Client: My target is a haloacid dehalogenase from an unclassified Candidatus Micrarchaeota: MNLEKIIDEITKELEAREKRQDFMLQKTRLIVRDCARAIKFLHANDFKQAKELAKKLDAQVKELRENDESFENIAFTAYQEYAEAKALLALLEKANVPDYKQLGIPWLPYLSGLADCVGELRRALQLALREGKREDAEYYFKKMNELYDELMVLKFASSLVGALKRKQDVLRSQVEQARSEMLRH

My starting design is a 93-residue minibinder: NREADILELRAEALLDDLEEFQGLQEYDLENDEAFFEAESTFNQLLDVREEVRAHEDVEQDDKEDFEEKFEELEAIFKEVAATFEEEQRRRGQ

Modelled complex:
């Protein structure tokens, strides 16, 4: 087998891999953007648009998941943001938070998304207090503490859990700041 | 466009990282490490902001979404920096 034929075969494989990478990058970017928009709708109390976008996201994430072999680090951010958006939607409706199996995503980005959701719950708590909805704020604070308690059970090095370790390190500050905000109101 | 997609994903990651420093308290900043992480994130975000503004293939709506979120988080970083300065004064230097 001559070198020219070998290089041609490798070139074709790399071209196919490049097309998959481009697909994964574009799909991930669109999912991340739509998750940010969904969270924005949720904080604006536009649950109709948030839910419509969440249904679109369900399909997009399923498609990403079917194609993420060898591109898991690209897709990680999409799964993380999706978990955050879906958890926030459930929490603001006072429904059960779906687990990673129900969402159809890997558990590590799911946990990272739940950690980020604690910060979004704090924002929801602040908005509820400003609107005089203290019962809602108390519910969100309770859920922040429940998420905090469960996430802090995981005591592993960043070499094993990646960015989750840093997110855990800031969770205490989020909960303590929310506690202060509840006491001042 | 691949470059635009990568840039926008990096921008979102930095925005998320900076947002996580909201609400840091004096005891979190007694060790300079937390502040240095926030400052490093903010400085990288300043660089990415200019790249997003200049990029021909980033859609105008996406540029506007980025700027809106950046302005919000810039205010958060200024609060973290003010808390850090106050903690430095309490430590006597």
């Amino acid at each position: 087998m001559n070198l020219e034929k070998i290089i041609d075969e490798i070139t074709k494989e790399l071209e196919a891999r490049e097309k998959r990478q481009d697909f994964m990058l574009q799909k991930t970017r669109l999912i991340v953007r739509d998750c940010a928009r969904a969270i924005k709708f949720l904080h604006a109390n536009d649950f109709k648009q948030a839910k419509e976008l969440a249904k679109k996201l369900d399909a997009q994430v399923k498609e990403l998941r079917e194609n993420d072999e060898s591109f898991e680090n690209i897709a990680f951010t999409a799964y993380q943001e999706y978990a955050e958006a879906k958890a926030l939607l459930a929490l603001l409706e006072k429904a059960n938070v779906p687990d990673y199996k129900q969402l159809g995503i890997p558990w590590l980005p799911y946990l990272s998304g739940l950690a980020d959701c604690v910060g979004e719950l704090r924002r929801a708590l602040q908005l509820a207090l400003r609107e005089g909805k203290r019962e809602d704020a108390e519910y969100y604070f309770k859920k922040m503490n429940e998420l905090y308690d469960e996430l802090m059970v995981l005591k592993f090095a960043s070499s094993l859990v990646g960015a989750l370790k840093r997110k855990q390190d800031v969770l205490r500050s989020q909960v303590e700041q929310a506690r202060s905000e509840m006491l001042r109101h | 466009n691949r470059e635009a997609d990568i840039l926008e994903l990096r921008a979102e990651a930095l925005l998320d990282d900076l947002e996580e420093f909201q609400g840091l308290q004096e005891y979190d900043l007694e060790n300079d490490e937390a502040f240095f992480e926030a400052e490093s994130t903010f400085n990288q975000l300043l660089d990415v902001r200019e790249e997003v503004r200049a990029h021909e293939d980033v859609e105008q709506d996406d540029k506007e979404d980025f700027e809106e979120k950046f302005e919000e988080l810039e205010a958060i970083f200024k609060e973290v920096a003010a808390t850090f300065e106050e903690e430095q004064r309490r430590r006597g230097q």

How does it sit?

Consultant: The structures and every shift in binding here are computed, not measured. The binder's first helix runs from target E18 and L25, past an acidic patch at E81 and D116, to R166 and Q177. Its third helix offers carboxylates to target R29, R33, R37 and K40.

Client: Binder R2 pairs with target E18 and D22, E8 with target R29, and D16 faces the acidic patch. Is my colleague right that R2E+E8F+D16N binds more poorly than the start, our template?

Consultant: Yes, predicted binding is weaker. No reliable pose emerges, so lost salt bridges are only a plausible cause.

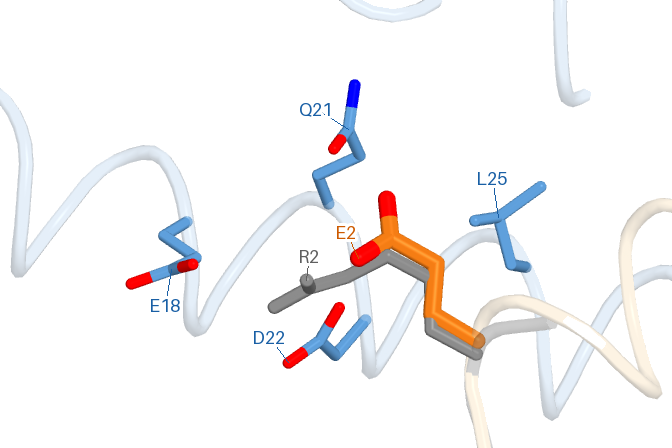
R2E beside target E18, D22 and L25, with the old side chain gray, the new one orange and target residues blue. Throughout, dashed lines are the polar contacts of just the one model drawn; the text counts only contacts that most of the models share.

Client: Binder E26 has no stable contact with the target. Should I expect E26Q to leave binding intact or change it?

Consultant: Expect it intact. The glutamine finds no lasting partner either, so the template stays.

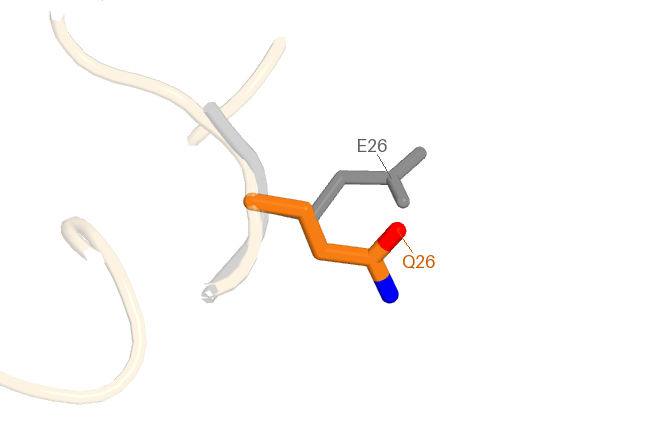
E26Q, with no target residue near enough to draw.

Client: Binder F21 grazes target R166, Y27 rests against target R172, and D65 pairs with target R37. Would you keep or drop F21D+Y27W+D65W?

Consultant: Drop it; predicted binding suffers. Binder D21 has no steady partner, W27 meets target Q177, and W65 meets target A36. Losing the R37 salt bridge may contribute, as may losing binder D28's hydrogen bond to target S173.

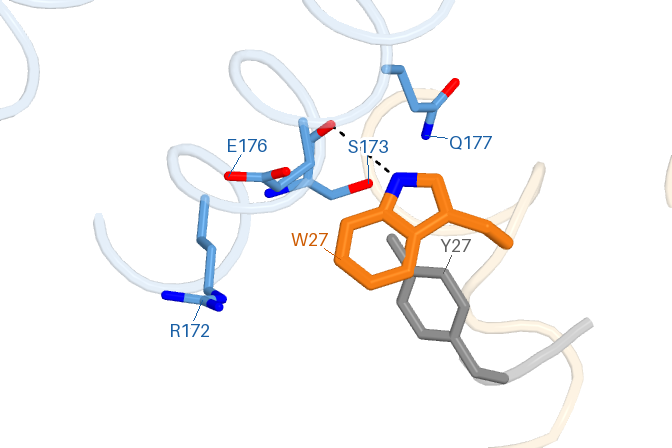
Y27W near target R172 and Q177, with the old binder laid onto the new pose.

Client: Binder I6 touches target L25, L9 touches target T28 and R29, and D62 pairs with target R29, R33 and R37. My colleague thinks I6M+L9W+D62Y weakens binding. Do you?

Consultant: Yes, the prediction is far worse, with no dependable pose. Tryptophan might crowd the interface and tyrosine lacks the charge those arginines attract, but this candidate cannot separate the effects.

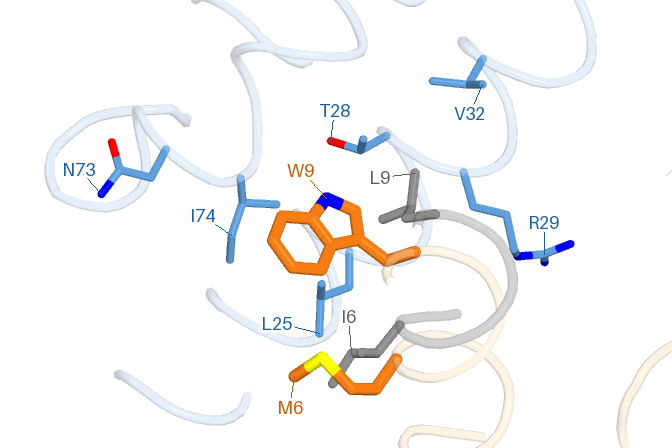
L9W and I6M near target L25, T28, R29 and V32.

Client: Binder D5 pairs with target R29, I6 lies against target L25, and E20 bridges to target R166 and K167. Would D5Q+I6M+E20I change binding?

Consultant: Yes, greatly for the worse in the model. The binder cannot be placed with confidence, though removing two carboxylates that had basic partners is a reasonable suspect.

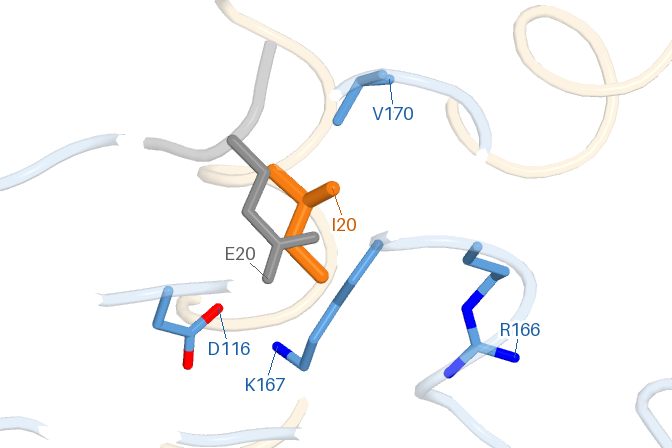
E20I among target D116, R166, K167 and V170.

Client: Keep or drop D16A+E20F+Q25F? Binder D16 faces target E81 and D116, E20 has those same bridges, and Q25 hydrogen-bonds to target Q177.

Consultant: Drop it; computed binding falls sharply. Without a trustworthy pose, I can only infer that this hydrophobic set suits such a polar stretch poorly.

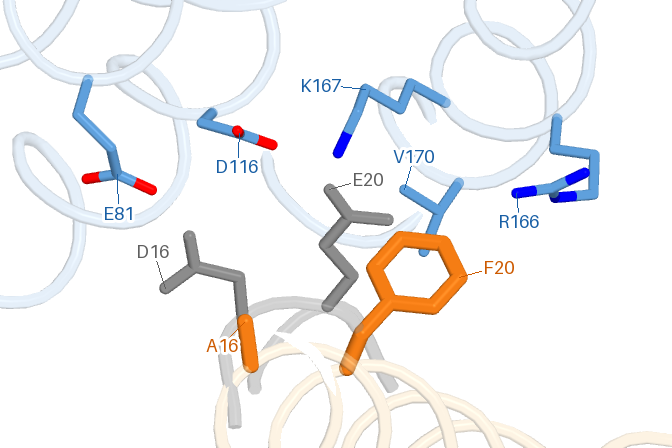
E20F and D16A near target E81, D116, R166 and K167.

Client: Binder G23 only brushes target R122, S173 and Q177. Is G23T a poorer binder, as my colleague suspects?

Consultant: No, predicted binding is comparable. Threonine reaches target Q174, apparently adding too little to matter, and the template is unchanged.

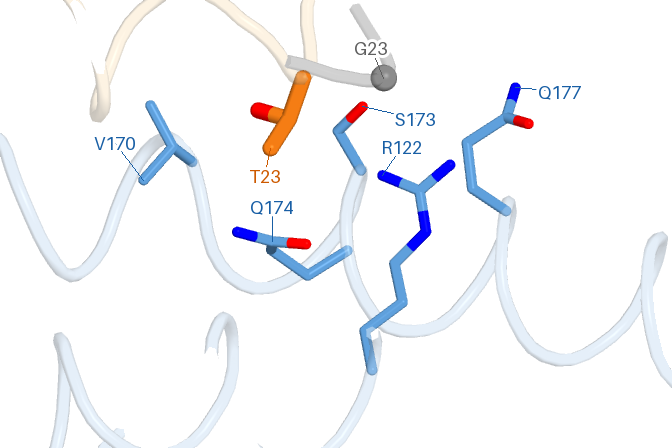
G23T beside target V170, S173, Q174 and Q177.

Client: Binder R2 pairs with target E18 and D22, Y27 touches target R172, and D65 pairs with target R37. Does R2V+Y27R+D65W preserve binding or alter it?

Consultant: It is predicted to weaken it greatly, leaving no convincing pose. The edits remove salt-bridging groups from two helices and could bring like charges together at target R172, but none can be blamed alone.

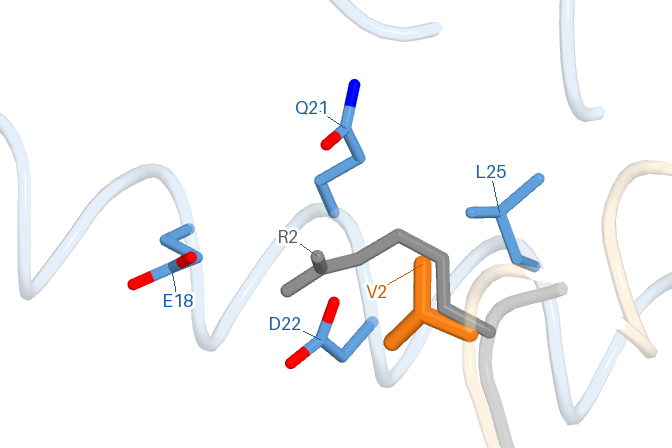
R2V near target E18, D22 and L25.

Client: Binder D16 sits close to target E81 and D116. Would you keep D16K or drop it?

Consultant: Keep it; predicted binding improves. Lysine forms salt bridges with target E81, E84 and D116. Turning repulsion into attraction seems to outweigh the loss of hydrogen bonds from binder Q25 and D28 to target Q177 and S173. This candidate becomes the template.

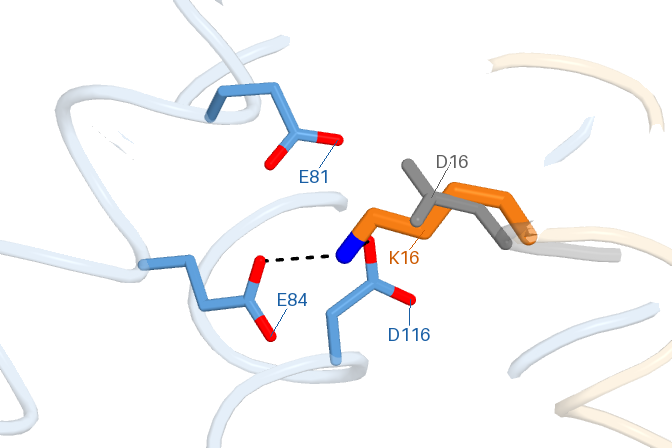
D16K beside target E81, E84 and D116.

Client: Binder D62 pairs with target R29, R33 and R37. My colleague expects D62A to bind more poorly than the new template. Your opinion?

Consultant: The prediction agrees, by a wide margin. Alanine only grazes target R33. As a lone edit, this strongly suggests that the arginine cluster needs that carboxylate.

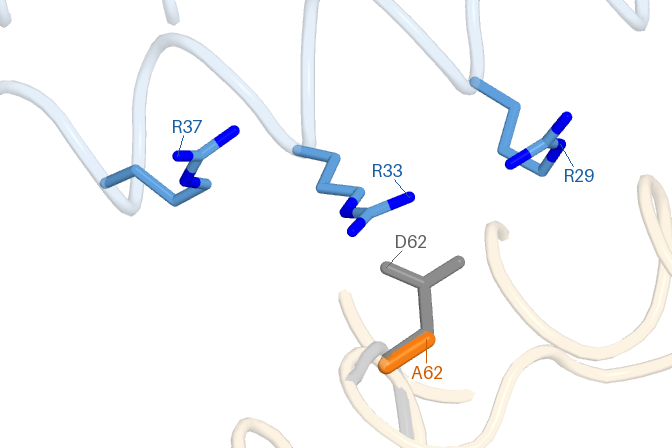
D62A facing target R29, R33 and R37.

Client: Binder E20 bridges to target R166 and K167 but lies near target D116, a like charge. Should E20W leave binding intact or change it?

Consultant: Expect a change for the worse. Tryptophan nestles against target A115, D116, V170, L171 and Q174, yet that packing apparently cannot repay the lost bridges. Binder E59 also loses its pairing with target R33.

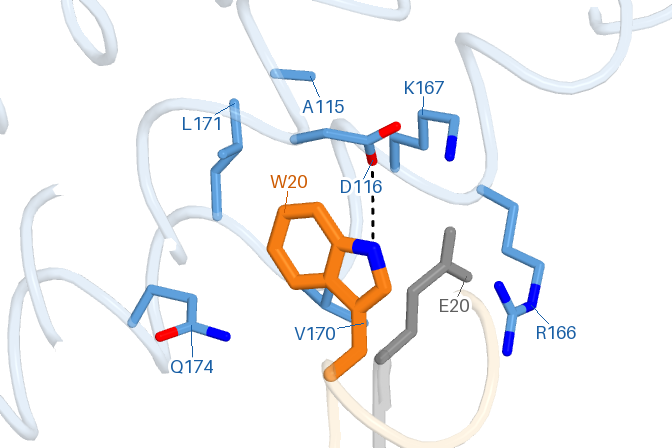
E20W among target D116, R166, K167, V170 and L171.

Client: Back to binder D62 and its target arginines: keep or drop D62W?

Consultant: Drop it; modelled binding suffers. Tryptophan lies against target R33, which may explain why it costs less than alanine, but it supplies no negative charge. Binder D28 regains its hydrogen bond to target S173, while the backbone of binder G23 loses one there.

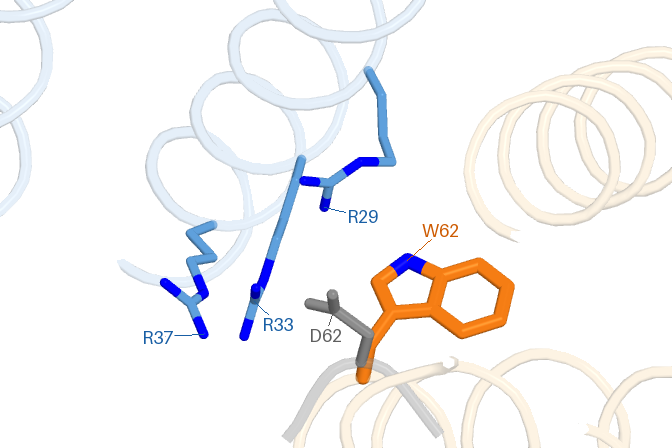
D62W facing target R29, R33 and R37.

Client: In the template, binder G23 has that backbone bond, E26 has no steady partner, and D61 skims target R37. Is my colleague right that G23V+E26Q+D61E binds more poorly?

Consultant: No, it is predicted to bind far more strongly, and becomes the template. Binder V23 fits against target V170, S173 and Q174, its backbone bonding to target Q177, which binder Q26 just brushes. The longer E61 forms a salt bridge with target R37, and binder E20 and L24 gain packing against target V170. Valine's nonpolar bulk and glutamate's reach are plausible causes, since E26Q alone made no difference earlier, but neither is isolated.

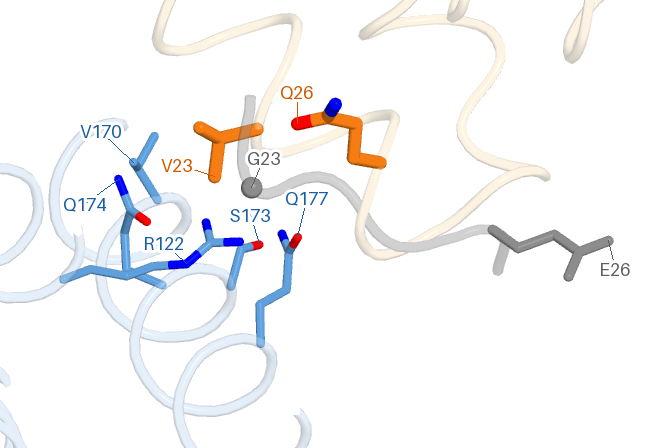
G23V and E26Q near target V170, S173, Q174 and Q177.

Client: Binder D5 touches target L25 and Q26 and pairs with R29; binder E20 and E61 hold their salt bridges. Would D5G+E20N+E61D shift binding?

Consultant: Yes, steeply downward in the prediction. Binder G5 hardly reaches the target, N20 retains only packing against target V170, and D61 has no stable contact. Losing salt bridges at all three sites together probably explains it.

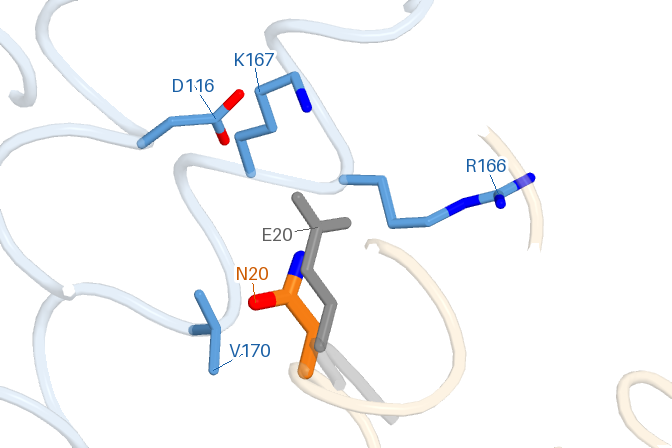
E20N near target D116, R166, K167 and V170.

Client: Binder E12 rests on target V32 near E81, E20 pairs with target R166 and K167, and E61 with target R37. Keep or drop E12D+E20R+E61Q?

Consultant: Drop it; computed binding suffers badly. Binder D12 keeps similar contacts, but R20 puts positive charge beside target R166, and Q61 merely skims target R37. Binder F21 and L24 also lose packing. The charge changes look the likelier culprits.

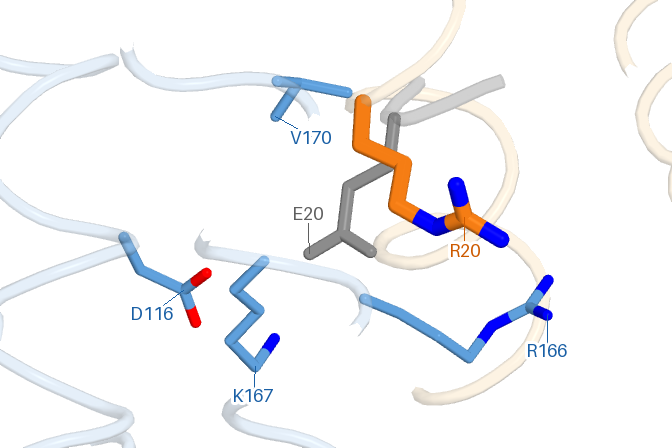
E20R near target D116, R166, K167 and V170.

Client: Binder D5 lies against target L25, Q26 and R29, pairing with the arginine. Does D5Y weaken binding, as my colleague believes?

Consultant: No, predicted binding is comparable, so the template stays. Tyrosine keeps the packing and hydrogen-bonds to target Q26, perhaps offsetting the lost salt bridge.

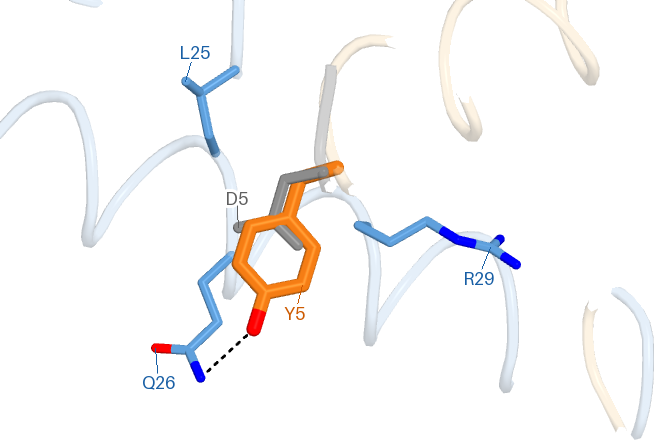
D5Y beside target L25, Q26 and R29.

Client: Which candidate is best overall?

Consultant: The one carrying D16K+G23V+E26Q+D61E, with a confidently modelled interface and far better predicted binding than the start: NREADILELRAEALLKDLEEFQVLQQYDLENDEAFFEAESTFNQLLDVREEVRAHEDVEQEDKEDFEEKFEELEAIFKEVAATFEEEQRRRGQ

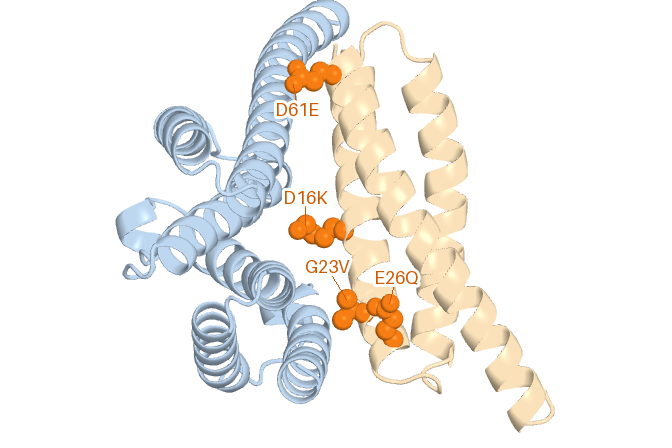
The final complex, with the target pale blue, the binder pale orange and side chains that differ from the start as orange spheres.

Client: What does this target want from a binder?

Consultant: The predictions favor matching charge patch by patch. Single edits support lysine at binder position 16 for target E81, E84 and D116, glutamate at 20 for target R166 and K167, and aspartate at 62 for target R29, R33 and R37.

Combined edits suggest valine at binder position 23 against target V170 and glutamate at 61 to reach target R37, and more tentatively favor retaining binder R2, L9 and D65. Binder position 5 tolerates tyrosine, and 26 tolerates glutamine. The predictions disfavor an acid facing the acidic patch, and trading the carboxylates at 20 or 62 for hydrophobic side chains, even ones that add packing.